# A nanobody against a Rieske domain protein

The target is a Rieske domain-containing protein from Pelagophyceae, possibly a single domain of a longer chain.

Target sequence: MIFLGLTLLLAKGSSALAARSDIPRRSCAAAAAFVATKAQGATVQATDRKGAPVVASQWESAHNNGRTDLVAGLDGEPYILLTDDTGKLTEYALRAECTHLGCLVGPWDSARNRFVCPCHGSEYDRTGKVLRGPAPQSLKLAKVEVDDNDFVSLSTWIEPDFRV

The site combines strand residues Y92 and K143 to V146 with loops that include D84, E91, R126, K129 and the stretch from W157 to V164.

Starting nanobody, numbered sequentially: QVQLQESGGGLVQAGGSLRLSCAASGSISGALKLGWYRQAPGKQRELVAAILIHGTTSYANSVKGRFTISRDNAANTVYLQMNSLKPEDTAVYYCNVFIVRRGRSGQEYWGQGTQVTVSS

Structure prediction before any mutation:
Amino acid sequence: MIFLGLTLLLAKGSSALAARSDIPRRSCAAAAAFVATKAQGATVQATDRKGAPVVASQWESAHNNGRTDLVAGLDGEPYILLTDDTGKLTEYALRAECTHLGCLVGPWDSARNRFVCPCHGSEYDRTGKVLRGPAPQSLKLAKVEVDDNDFVSLSTWIEPDFRV
Amino acid sequence: QVQLQESGGGLVQAGGSLRLSCAASGSISGALKLGWYRQAPGKQRELVAAILIHGTTSYANSVKGRFTISRDNAANTVYLQMNSLKPEDTAVYYCNVFIVRRGRSGQEYWGQGTQVTVSS
Repeated sequence: MIFLGLTLLLAKGSSALAARSDIPRRSCAAAAAFVATKAQGATVQATDRKGAPVVASQWESAHNNGRTDLVAGLDGEPYILLTDDTGKLTEYALRAECTHLGCLVGPWDSARNRFVCPCHGSEYDRTGKVLRGPAPQSLKLAKVEVDDNDFVSLSTWIEPDFRV
Repeated sequence: QVQLQESGGGLVQAGGSLRLSCAASGSISGALKLGWYRQAPGKQRELVAAILIHGTTSYANSVKGRFTISRDNAANTVYLQMNSLKPEDTAVYYCNVFIVRRGRSGQEYWGQGTQVTVSS
């Protein structure tokens, strides 16, 4: 699965953890962790096929023609990254798991203006909105984040579904 | 923060046309959804037309073929061209913009509305 990158980052960011461990107020520390900062949704650094971090500017340059690509994202599952009309990564990514029976949705088909699932022909638009069954629902969204080092992360979509 | 101002509403006879404009005080180029909603007296607000990021449009069944949503990102403006108007189209029309920015919660913005009245 995928969480190895997060584990390494947590080890390197130990200065914040060290500060907390140096103050052994267990009930306070537990309460602070509970109140925290730990209530944030899941966030995972996106990785390519080789397990390397995805660098936003490099990815955008490689996909400036509107092509999409898969990255490993939330829960280690494949997500589709894509660009807006200006060639920048969109603020959302799409879980590539077809909502019919879980097949991997194919790449963007520019001639059809669709994502097409090869198993049973479900079709989705570029926002992942379902256009044709048998898939019963739109593709799941994730939020795209880019950190100060230009690395792409995916987090749980907690926003309204704008496709309805 | 984005402020939206609708214009172009008014009184028109059935069969006529109006073009609504929605001027935004900030950039709408990255918006995930731009929409027009309407609310008739005593009714719930309903989606009339939407344009998603990448240009996909959708329309309520009652307006398909008569209304066209469009955008001008350079002017930060959303339009609704309304043709073949019917008395049933009488409502206050609201512009809506949904934006998600990295590191922030998504933001939904609404205009104050413009009245469209279609006389029979």

All structures and binding outcomes here come from computation, not experiment. Each step mutates the nanobody and is compared with the current lead, initially the starting design.

## CDR1, CDR2 and nearby CDR3

Problem 1. What follows from L32I in CDR1 with L52Y in CDR2?

Solution. Predicted affinity falls sharply, and the complex cannot be modelled reliably. L32 originally packs against target Y92, W157 and F162, and L52 against T127, F162 and R163. Earlier branching or a bulkier ring may fit poorly around F162, but either mutation could be responsible.

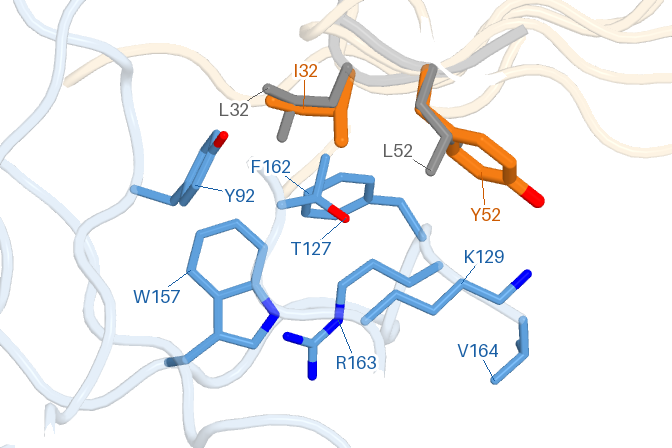
L52Y and L32I overlaid on the earlier pose near target Y92 and F162, with old side chains gray, new ones orange and target residues blue. Dashes in these pictures mark polar contacts in a single prediction; some don't hold up in repeat predictions, and the text doesn't count them.

Problem 2. How does S58E in CDR2 fare?

Solution. The modelled interaction gets stronger, and E58 is carried forward. Serine hardly reaches target K129, whereas the longer, negative glutamate forms a salt bridge with it, the likely source of the gain. Elsewhere, binder K33 gains a hydrogen bond to the V164 backbone, while the L52–T127 contact and R102's backbone bond to E91 drop out.

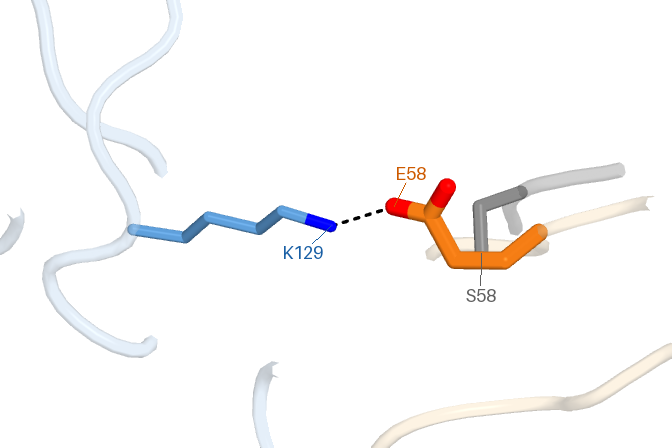
S58E beside target K129.

Problem 3. What about L32K in CDR1 with S105G in CDR3?

Solution. The pair is far inferior by the score, with no dependable pose. Lysine puts a charge where leucine meets the target's aromatic rings, which is plausibly costly. S105 only grazes target K143 and E159, though glycine could also loosen the loop.

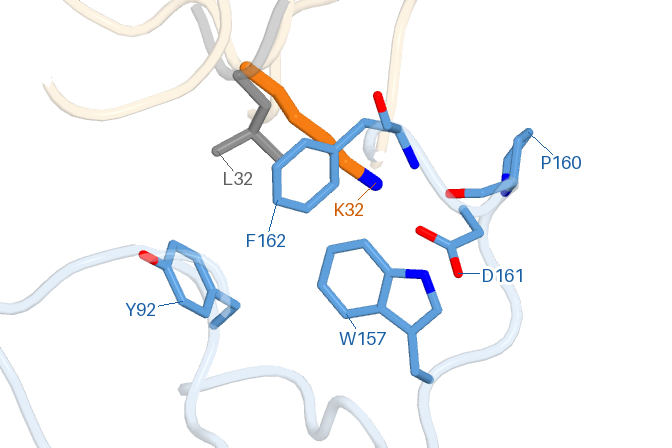
L32K overlaid on the earlier pose near target Y92, W157 and F162.

Problem 4. What do H54F in CDR2 and V100L in CDR3 do together?

Solution. Predicted affinity rises, and both join the current lead. F54 gives up histidine's hydrogen bond to target Y92 but packs against D84 and T90 as well as R126. The longer L100 keeps target E91, K143 and W157 and adds E159. Binder T56 also gains a hydrogen bond to D125 and packing on K129, while the L32–W157 contact and R101's backbone bond to K143 disappear. Broader packing may explain the gain, though neither mutation can be credited alone.

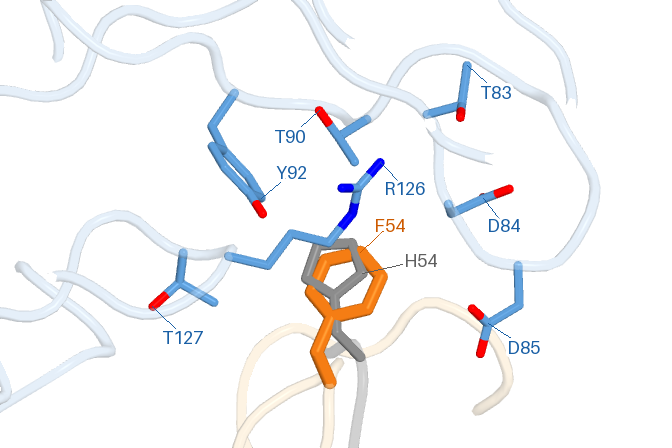
H54F among target D84, T90, Y92 and R126.

## CDR3 and its partner loops

Problem 5. How does G106K in CDR3 affect the complex?

Solution. It is expected to reduce affinity greatly. G106 makes a backbone hydrogen bond to target E159, but lysine holds no stable contact despite its complementary charge. Binder L100 and Q107 gain contacts, yet T56 loses D125 and K129, and R102 loses its bond to L89. A long side chain may unsettle the fit.

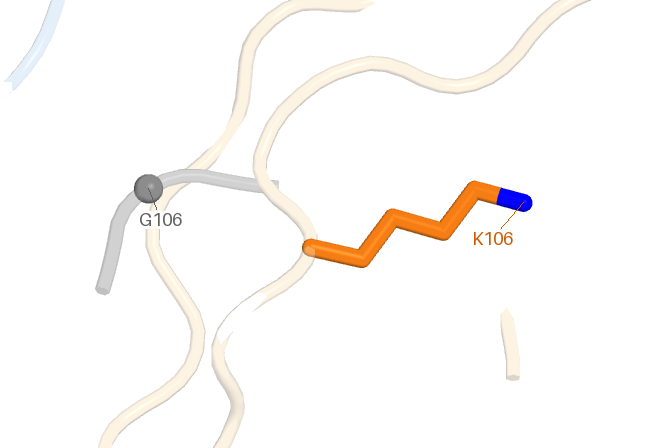
G106K, with the old binder overlaid on the new pose and no target residue close enough to draw.

Problem 6. What happens with F98L and G106P, both in CDR3?

Solution. Predicted affinity is much lower, and the binder's placement is uncertain. Leucine removes the ring that lies against target P160 and F162, while proline removes the backbone NH available for bonding to E159. Either loss could matter.

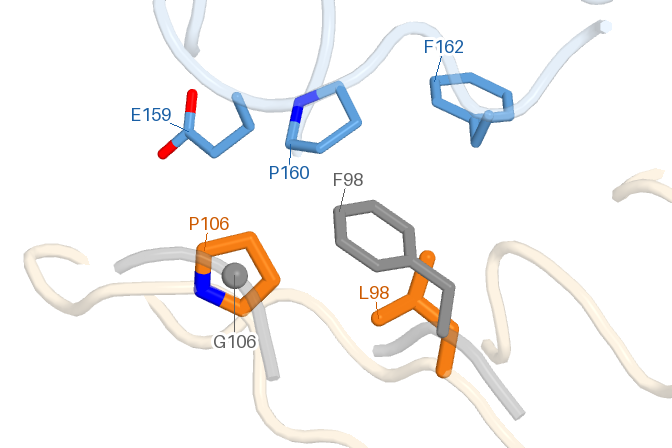
F98L and G106P near target E159, P160 and F162.

Problem 7. And L32V in CDR1 with R104P in CDR3?

Solution. The modelled interaction gets far weaker, leaving no trustworthy pose. Valine may be too short for target Y92 and F162, and proline may disturb R104's backbone bond to K143. These effects cannot be separated.

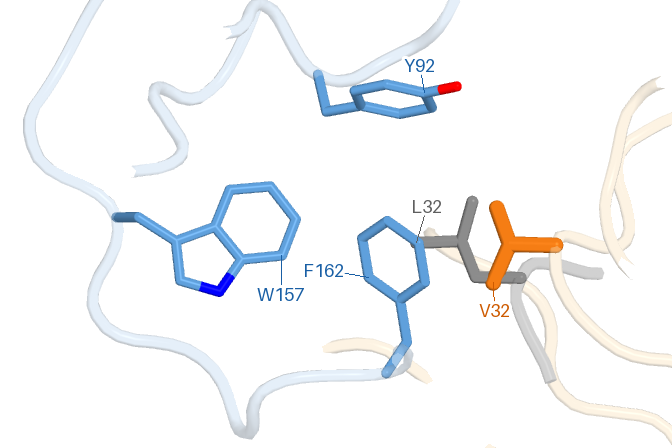
L32V near target Y92, W157 and F162.

Problem 8. What does R101K in CDR3 do?

Solution. Predicted affinity is lower. Both residues are positive and merely brush target E91 and K143. Binder T56 loses its packing on K129, but the local contacts do not explain the decline.

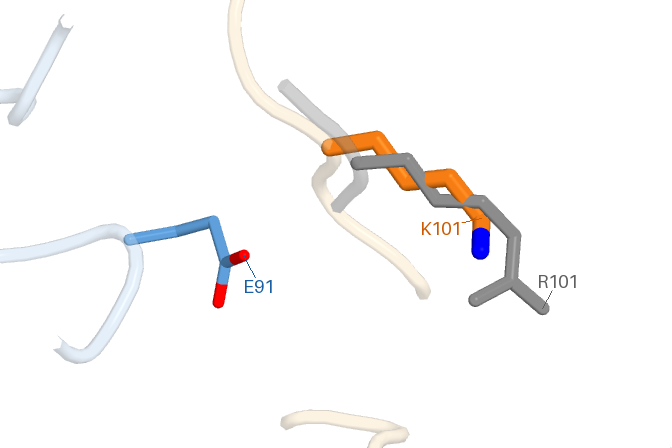
R101K near target E91, with the old binder overlaid on the new pose.

## CDR2 and the P160 loop

Problem 9. How do T56K in CDR2 and F98L in CDR3 compare with the current lead?

Solution. They are much inferior by the score and yield no reliable complex. T56 hydrogen-bonds to target D125 and packs on K129, which could repel a lysine. F98L again removes the ring against P160 and F162, so the cause is ambiguous.

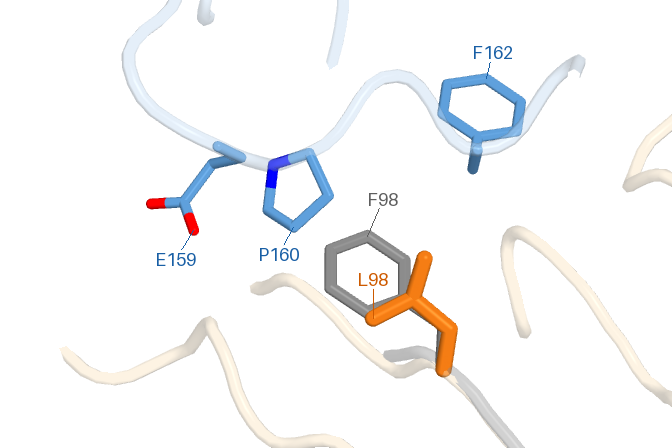
F98L overlaid on the earlier pose near target E159, P160 and F162.

Problem 10. What is the effect of F54L in CDR2?

Solution. Predicted affinity falls steeply. Leucine retains target D84 and R126 but misses T90, and binder T56 loses K129. Hydrophobicity alone seems insufficient here; a broad, flat ring probably fills the space better.

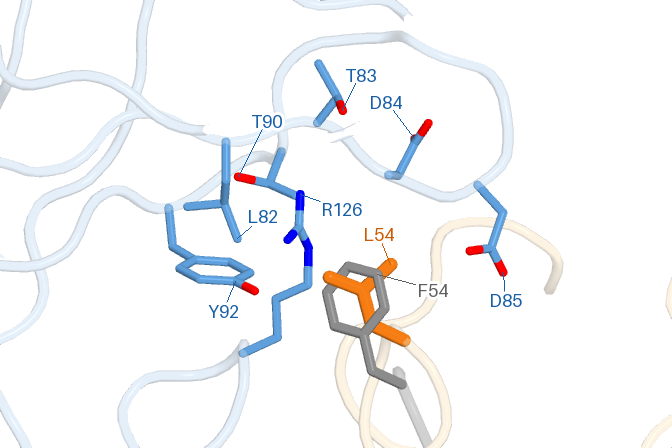
F54L among target D84, T90 and R126.

## CDR3 beside K143 and E159

Problem 11. What does S105P in CDR3 do?

Solution. Predicted affinity is essentially unchanged, and the current lead keeps serine. Both residues scarcely touch target K143 and E159, suggesting a peripheral position that tolerates a rigid backbone.

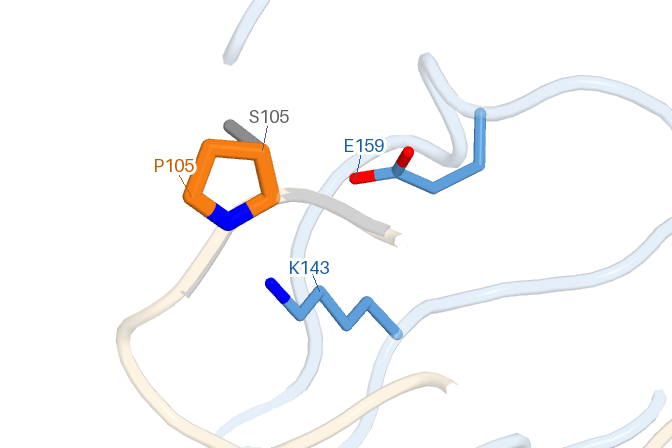
S105P near target K143 and E159.

Problem 12. What about G106P alone?

Solution. The modelled interaction gets much weaker, with no credible pose. Proline restricts the backbone and cannot donate a hydrogen bond to target E159, either of which could explain this. It could account for step 6 without any contribution from F98L.

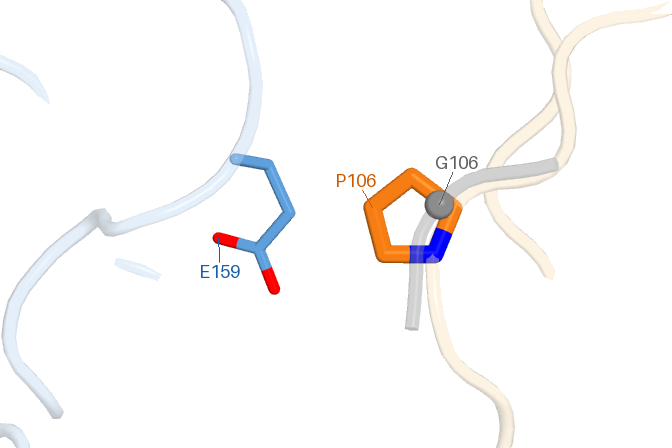
G106P beside target E159.

Problem 13. How do L100Y and R104N in CDR3 fare?

Solution. They are expected to reduce affinity severely, and the pose is unresolved. Tyrosine may crowd leucine's place among target E91, K143, W157 and E159. Asparagine could in principle keep R104's backbone bond to K143, but neither mutation is tested alone.

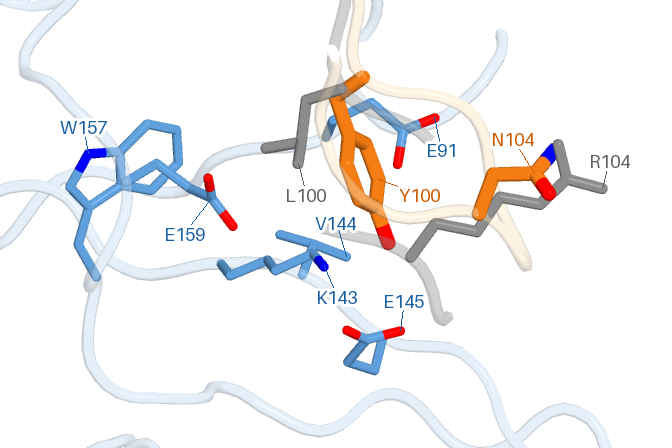
L100Y and R104N overlaid on the earlier pose near target E91, K143, W157 and E159.

## The loops around F162

Problem 14. What follows from L32V in CDR1 with L52K in CDR2?

Solution. Predicted affinity is far lower, and no convincing complex emerges. Valine shortens the side chain facing target Y92 and F162, while lysine brings a positive charge to L52's contact with F162 and the positive R163. Either could hurt.

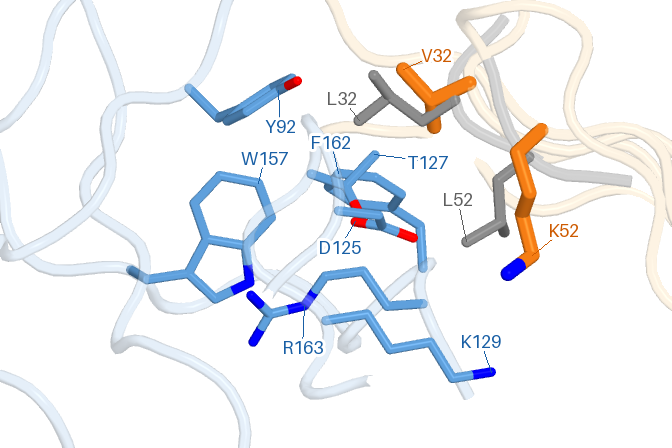
L52K and L32V overlaid on the earlier pose near target Y92, F162 and R163.

Problem 15. What do F98Y and G106A in CDR3 do?

Solution. They are expected to enhance affinity, and both are kept. Y98 preserves packing on target P160 and F162 and adds a hydrogen bond to the P160 backbone, presumably through its hydroxyl. A106 retains the backbone bond to E159 and adds packing there. Both plausibly help, but their shares are unknown.

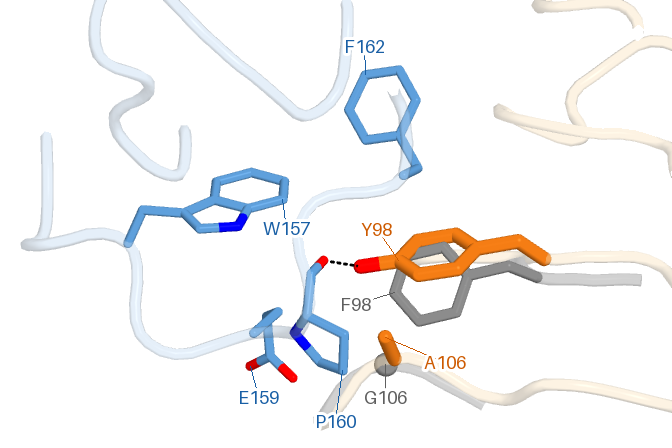
F98Y and G106A near target W157, E159, P160 and F162.

## The whole interface

The best design carries H54F, S58E, F98Y, V100L and G106A. It is far superior to the start by the score, and its interface is predicted with confidence.

Final sequence: QVQLQESGGGLVQAGGSLRLSCAASGSISGALKLGWYRQAPGKQRELVAAILIFGTTEYANSVKGRFTISRDNAANTVYLQMNSLKPEDTAVYYCNVYILRRGRSAQEYWGQGTQVTVSS

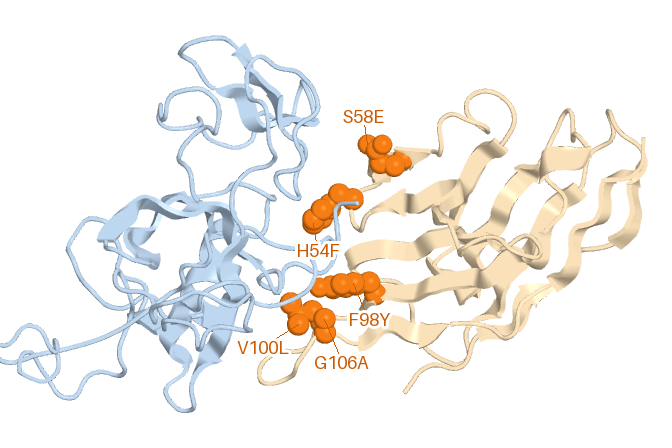
The final complex, with the target pale blue, the binder pale orange and mutated side chains as orange spheres.

The predictions favor surrounding target F162 with binder L32, K33, L52 and an aromatic residue at 98, where tyrosine also bonds to P160. In CDR2 they favor an aromatic ring at 54, threonine at 56 against target D125, and a negative charge at 58 opposite K129. In CDR3 they favor leucine at 100, arginine at 101, and a small residue at 106 that can bond to target E159. Binder R102 supplies a salt bridge to E91, while G103 and R104 make backbone bonds to E145 and K143.

The clearest mutations to avoid are lysine or proline at 106, leucine at 54 and, less severely, lysine at 101. Replacing L32 or L52, or introducing L98, also looks risky, although that evidence comes only from paired mutations.